Engineer: The starting design is a 94-residue minibinder against menaquinone-dependent protoporphyrinogen IX oxidase from Nonomuraea.

The target sequence, possibly a single domain of the enzyme: MRVAIIVDRTGPDRLLADWLAERACEEGYEVDLIDLAQAADLEPWLEDADVLVVVTPCALPPGKPIIQI

The starting binder: SDEEKEEMEEILALLERAVTKLANLVANSRFSDGGAALKEVIIFVIRALIEYIDFVERELDESGIDDETKEEFRRKLKNFKKELAELLEEVENQ

How does it sit?

Analyst: All structures and binding effects here are predicted by computation, not measured in a laboratory. The binder uses two helices. On helix 1, Arg17 forms a salt bridge with target Asp13, while Lys21, Leu22 and Leu25 cover the target's end, from Ile67 to Ile69. On helix 2, Leu38, Val41 and Ile42 gather around target Ile67. Further along, Phe44, Ala48, Leu49, Tyr52 and Phe55 follow the target helix carrying Leu16, Trp19 and Arg23, and binder Glu51 pairs with that arginine.

Engineer: Does changing lysine 21 to asparagine make the binder less effective?

Analyst: No, it is predicted to be more effective, and this becomes the baseline, the design that a new step builds on and is compared with. Both side chains rest against target Gln68 and Ile69, but Asn21 adds a hydrogen bond to the Ile69 backbone. Its short amide probably places a polar group where the long, flexible lysine does not.

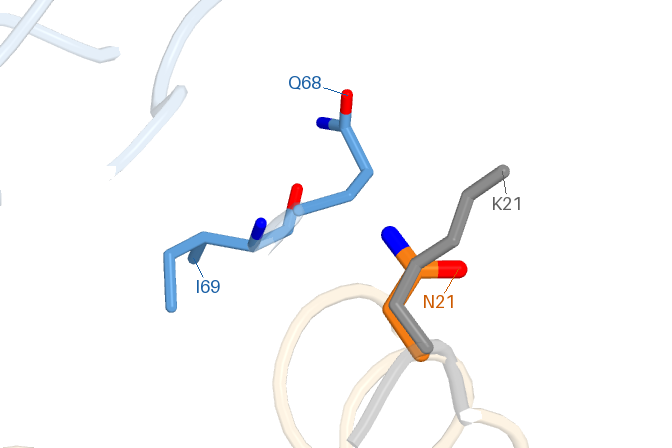
Lysine 21 to asparagine, with the old side chain in gray, the new one in orange, and target Gln68 and Ile69 in blue. These views use one predicted model apiece and draw its polar contacts as dashes; a bond that most other predictions lack is treated as absent in the text.

Engineer: Is valine 26 to threonine harmful or helpful to the complex?

Analyst: Neither, it is computed to be roughly neutral, so Val26 stays. This helix 1 position has no lasting contact with the target, with or without the hydroxyl.

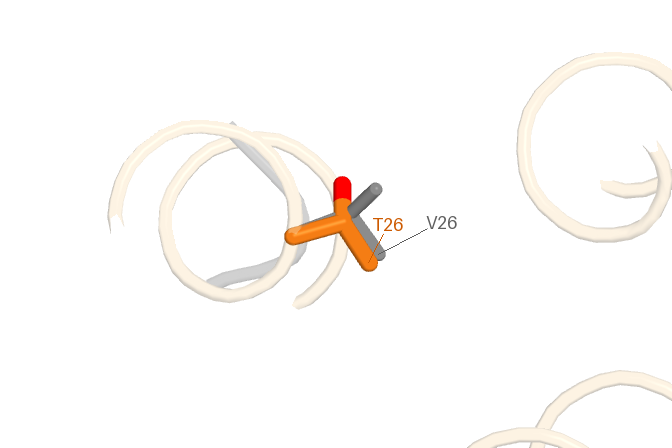
Valine 26 to threonine, with no target residue near enough to show.

Engineer: Is binding lost with asparagine 21 to valine?

Analyst: Yes, predicted binding declines sharply, and Asn21 is kept. Valine still touches target Gln68 and Ile69, but its side chain cannot hydrogen bond to the backbone. That loss may be compounded by valine's branching close to the main chain, which suits helices poorly.

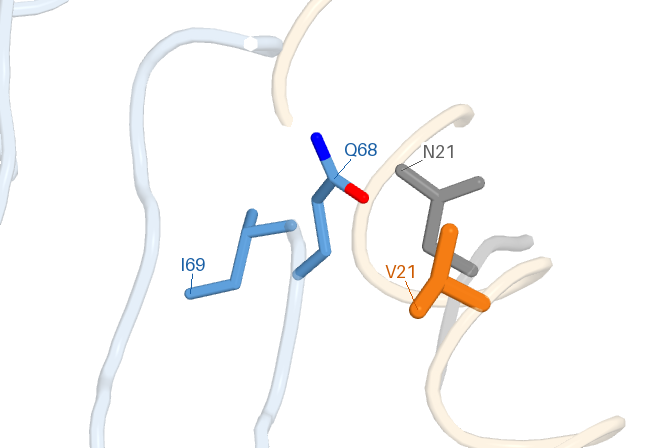
Asparagine 21 to valine, beside target Gln68 and Ile69.

Engineer: Does leucine 38 to tryptophan impair binding?

Analyst: Yes, modelled binding is impaired, so the baseline stands. Leu38, on helix 2, lies against target Pro65 and Ile67. Tryptophan keeps those and reaches Ile66, while binder Val41 picks up target Met1. The added contacts don't explain the decline, though the large, rigid ring may be awkward to accommodate.

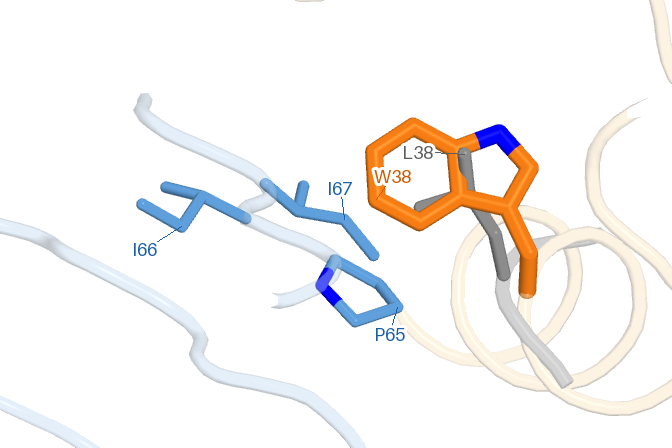
Leucine 38 to tryptophan, with target Pro65, Ile66 and Ile67.

Engineer: Does phenylalanine 55 to methionine render the binder less effective?

Analyst: No, it is predicted to be about equally effective, and Phe55 stays. Either residue leans from helix 2 onto target Trp19, suggesting that a flexible nonpolar chain can serve as well as a ring.

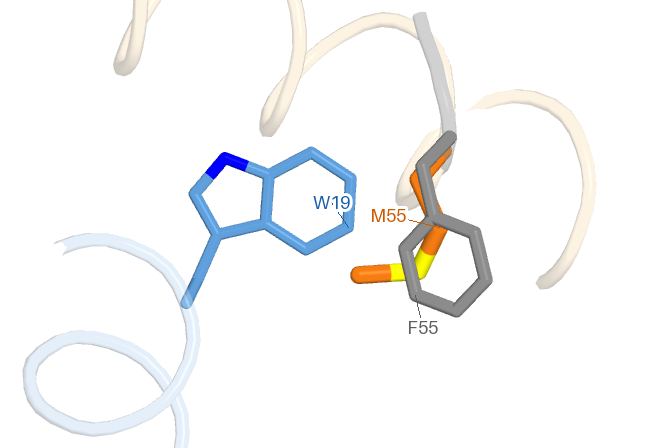
Phenylalanine 55 to methionine, next to target Trp19.

Engineer: Does alanine 18 to serine harm or help the complex?

Analyst: Neither, the prediction is roughly neutral, and Ala18 remains. Both small side chains touch target Ile69 from helix 1, and serine's hydroxyl gains no hydrogen bond to the target.

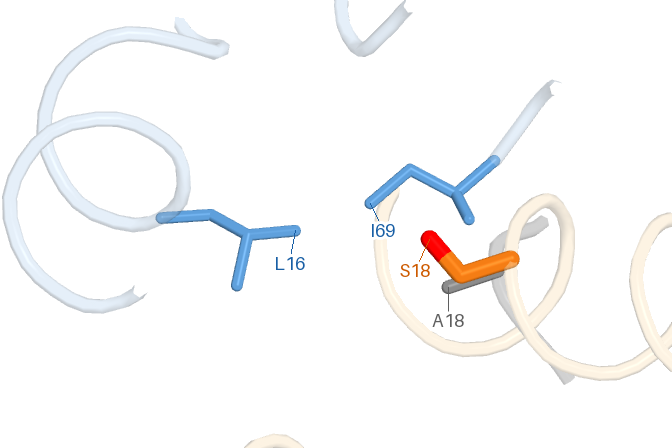
Alanine 18 to serine, with target Leu16 and Ile69.

Engineer: Is binding lost with phenylalanine 55 to tyrosine?

Analyst: No, it is expected to be preserved, with no change of baseline. The ring still meets target Trp19. Phenylalanine, methionine and tyrosine fare alike, so covering that tryptophan seems to demand no exact shape here.

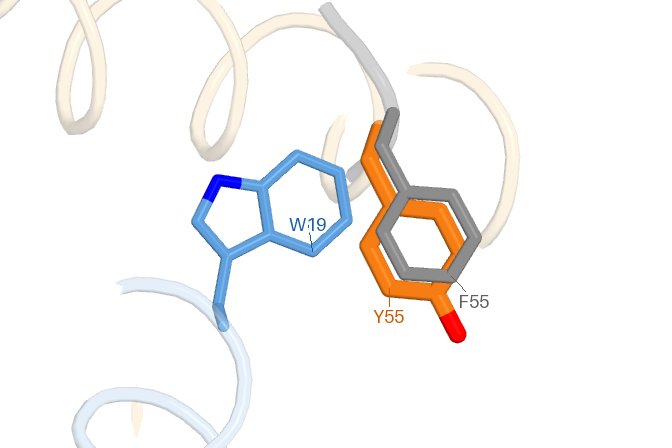
Phenylalanine 55 to tyrosine, beside target Trp19.

Engineer: Does leucine 49 to tyrosine impair binding?

Analyst: Yes, computed binding suffers, so Leu49 is retained. This helix 2 leucine touches target Leu16. Tyrosine also reaches target Leu20 and Ile69, but binder Leu14 loses its contact with target Asp13. A bigger side chain with a polar tip may fit poorly among these nonpolar residues and nudge helix 1 aside.

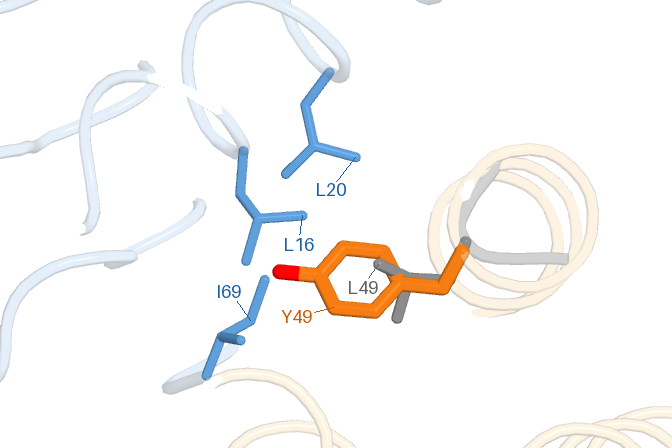
Leucine 49 to tyrosine, among target Leu16, Leu20 and Ile69.

Engineer: Does asparagine 21 to arginine make the binder less effective?

Analyst: Yes, it is predicted to be less effective, and Asn21 stays. Arginine keeps the contacts with target Gln68 and Ile69, including the backbone hydrogen bond. It also touches target Pro57 and bonds to the backbone there and at Thr56. Meanwhile, binder Arg17 loses its bond to target Val55. Hydrogen bonding alone appears insufficient at position 21, where a compact, uncharged polar group may fit best.

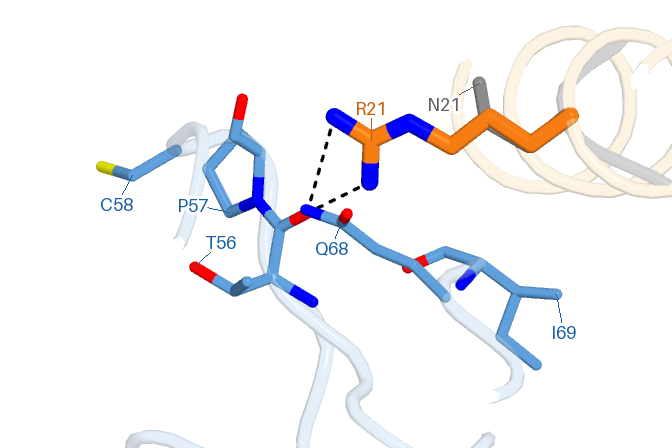
Asparagine 21 to arginine, with target Thr56, Pro57, Cys58, Gln68 and Ile69.

Engineer: Is tyrosine 52 to phenylalanine harmful or helpful?

Analyst: Helpful, by the predictions, and Phe52 joins Asn21 in the baseline. Both rings sit on helix 2 against target Leu16 and Trp19, so the contacts don't account for the gain. Plausibly this greasy patch prefers a side chain without a hydroxyl, which is costly to withdraw from water.

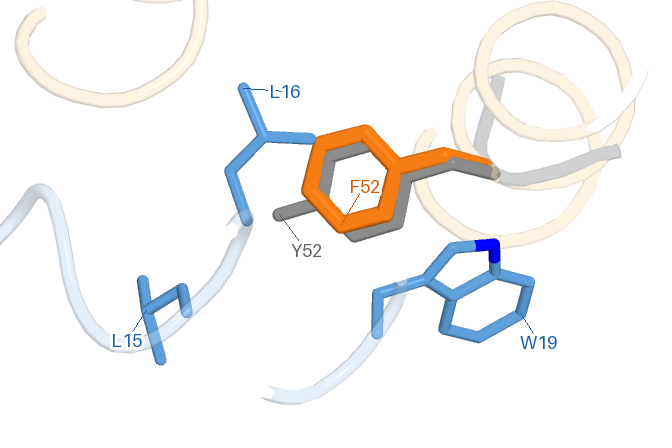
Tyrosine 52 to phenylalanine, with target Leu15, Leu16 and Trp19.

Engineer: Is binding lost with asparagine 79 to serine?

Analyst: No, modelled binding is preserved, and Asn79 stays. Neither residue, out on helix 3, holds a contact with the target. Binder Asn21 registers a contact with target Gln68 in this step, to no evident benefit.

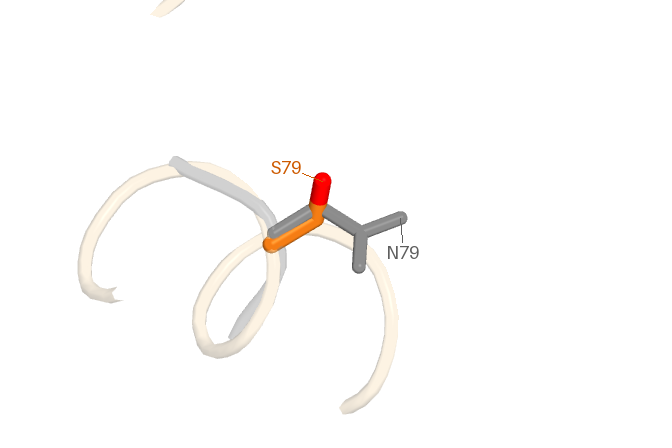
Asparagine 79 to serine, with no target residue close enough to draw.

Engineer: Does glutamate 10 to isoleucine impair binding?

Analyst: No, it improves predicted binding, and Ile10 enters the baseline. Glu10 only grazes target Pro12 from helix 1, whereas isoleucine settles against it. Proline's ring is mostly hydrocarbon, so a nonpolar neighbour likely suits it better than a charged one.

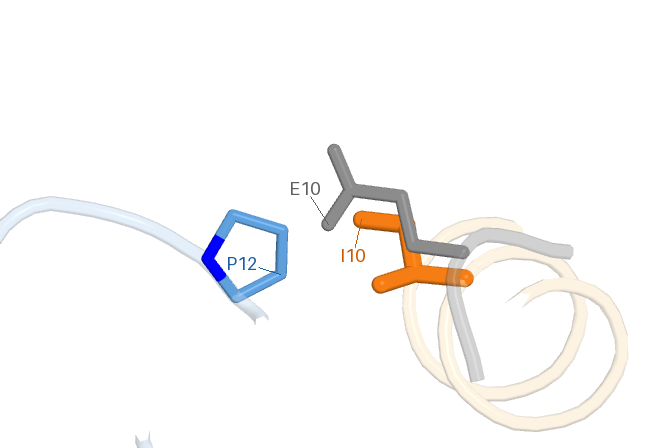
Glutamate 10 to isoleucine, next to target Pro12.

Engineer: Does phenylalanine 52 to leucine render the binder less effective?

Analyst: No, it is computed to be about as effective, and Phe52 is kept. Leucine holds target Trp19 but lets go of Leu16. Binder Ile10, Leu14 and Ala18 also lose touch with target Pro12, Asp13 and Ile69, respectively. The contacts don't explain the unchanged result, though it fits the idea that position 52 mainly prefers a fully nonpolar side chain.

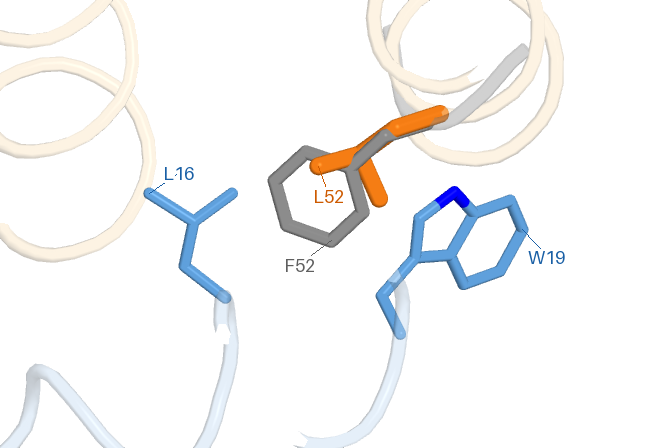
Phenylalanine 52 to leucine, with target Leu16 and Trp19.

Engineer: Is alanine 37 to proline harmful or helpful to the complex?

Analyst: Neither, the expected effect is roughly neutral, so Ala37 remains. Both touch target Met1. Proline often disrupts helices, but may be tolerated because this position comes early in helix 2.

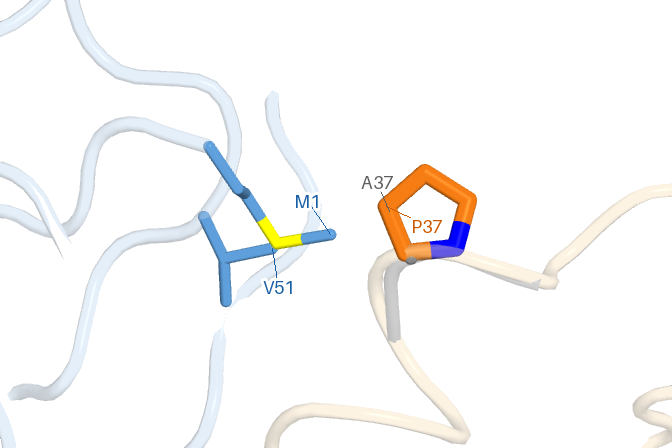
Alanine 37 to proline, with target Met1 and Val51.

Engineer: Is binding lost with arginine 17 to glutamate?

Analyst: No, it is predicted to be preserved, although the baseline keeps Arg17. From helix 1, arginine makes a salt bridge with target Asp13 and hydrogen bonds to the backbone of target Val55 and Ile69. Glutamate keeps no stable contact at all, so the contacts leave this outcome unexplained. Perhaps those polar bonds only just repay the cost of shedding water.

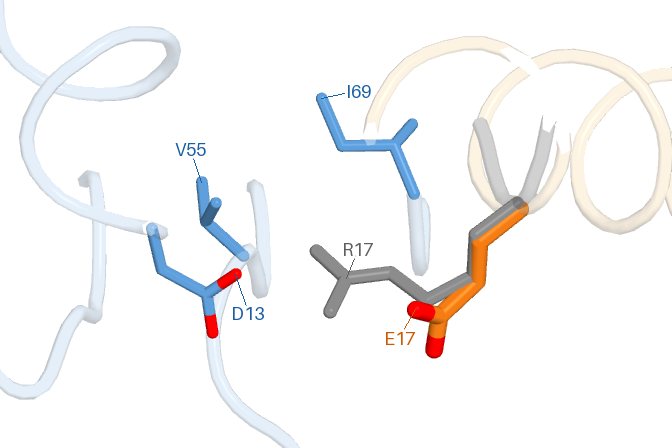
Arginine 17 to glutamate, with target Asp13, Val55 and Ile69.

Engineer: Does leucine 38 to methionine impair binding?

Analyst: No, modelled binding is left intact, and Leu38 stays. Methionine keeps target Pro65 and Ile67 and adds Ile66, while binder Asn21 and Ala48 pick up target Gln68 and Arg23, respectively. Tryptophan reaches the same residues as methionine yet fares worse, which suggests that a slim, adaptable shape matters here.

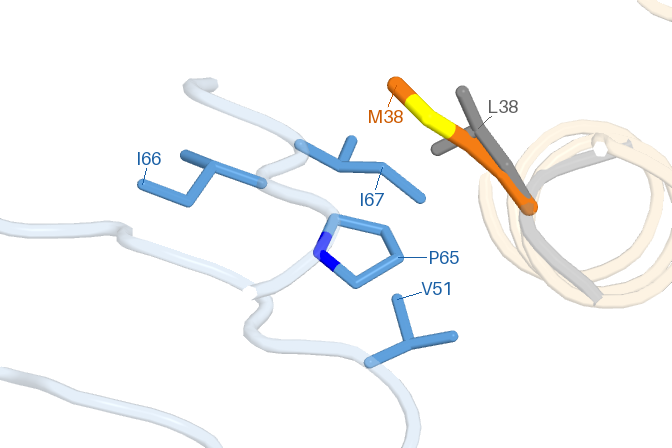
Leucine 38 to methionine, with target Val51, Pro65, Ile66 and Ile67.

Engineer: Does aspartate 2 to glutamate make the binder less effective?

Analyst: No, it is predicted to be about equally effective, and Asp2 remains. Neither acid engages the target from the start of helix 1. Binder Ala48 gains a contact with target Arg23, without apparent consequence.

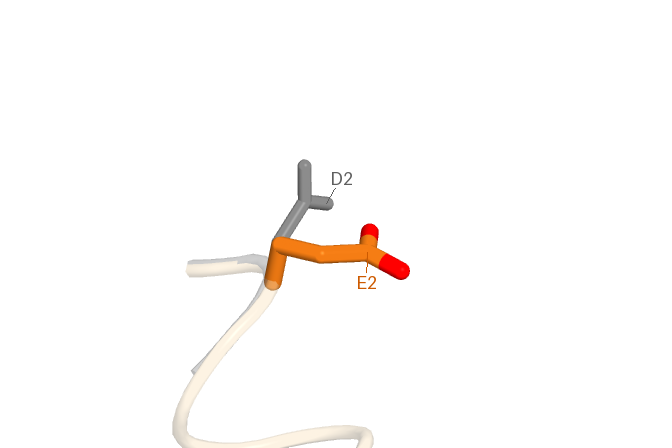
Aspartate 2 to glutamate, with no target residue near enough to appear.

Engineer: Which design comes out best overall?

Analyst: The one combining lysine 21 to asparagine, tyrosine 52 to phenylalanine and glutamate 10 to isoleucine. It is predicted to be far better than the start, and its interface is modelled with confidence.

Its sequence: SDEEKEEMEIILALLERAVTNLANLVANSRFSDGGAALKEVIIFVIRALIEFIDFVERELDESGIDDETKEEFRRKLKNFKKELAELLEEVENQ

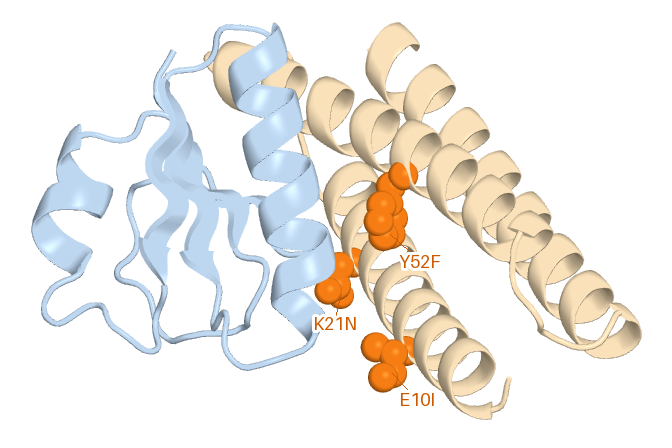
The whole final complex, with the target in pale blue, the binder in pale orange and the side chains that differ from the start as orange spheres.

Engineer: So what does this target want from a binder?

Analyst: The predictions favor a largely nonpolar face. Binder Ala18, Leu22, Leu25, Leu38, Val41 and Ile42 cover the region around target Ile67 and Ile69, while binder Ile10, Leu14, Phe44, Phe52 and Phe55 follow the target helix from Pro12 to Glu27. Polar links join binder Glu40, the Ala48 backbone and Glu51 to target Tyr29, Trp19 and Arg23, respectively. Many of these positions are never substituted, so their importance is inferred from structure alone.

The clearest preferences are for a nonpolar residue at binder position 10, against target Pro12, and for phenylalanine or leucine at 52, against target Trp19. Position 21 favors compact, polar asparagine beside target Ile69, although its hydrogen bond is absent from the final model and may not be the whole explanation. Position 38 accepts leucine or methionine, and 55 accepts phenylalanine, methionine or tyrosine.

The predictions argue against lysine, arginine and especially valine at 21, and against the bulk of tryptophan at 38 or tyrosine at 49. They appear to favor fit over extra contacts: larger residues can touch more of the target and fare worse, while binder Arg17 can give up its salt bridge at little predicted cost.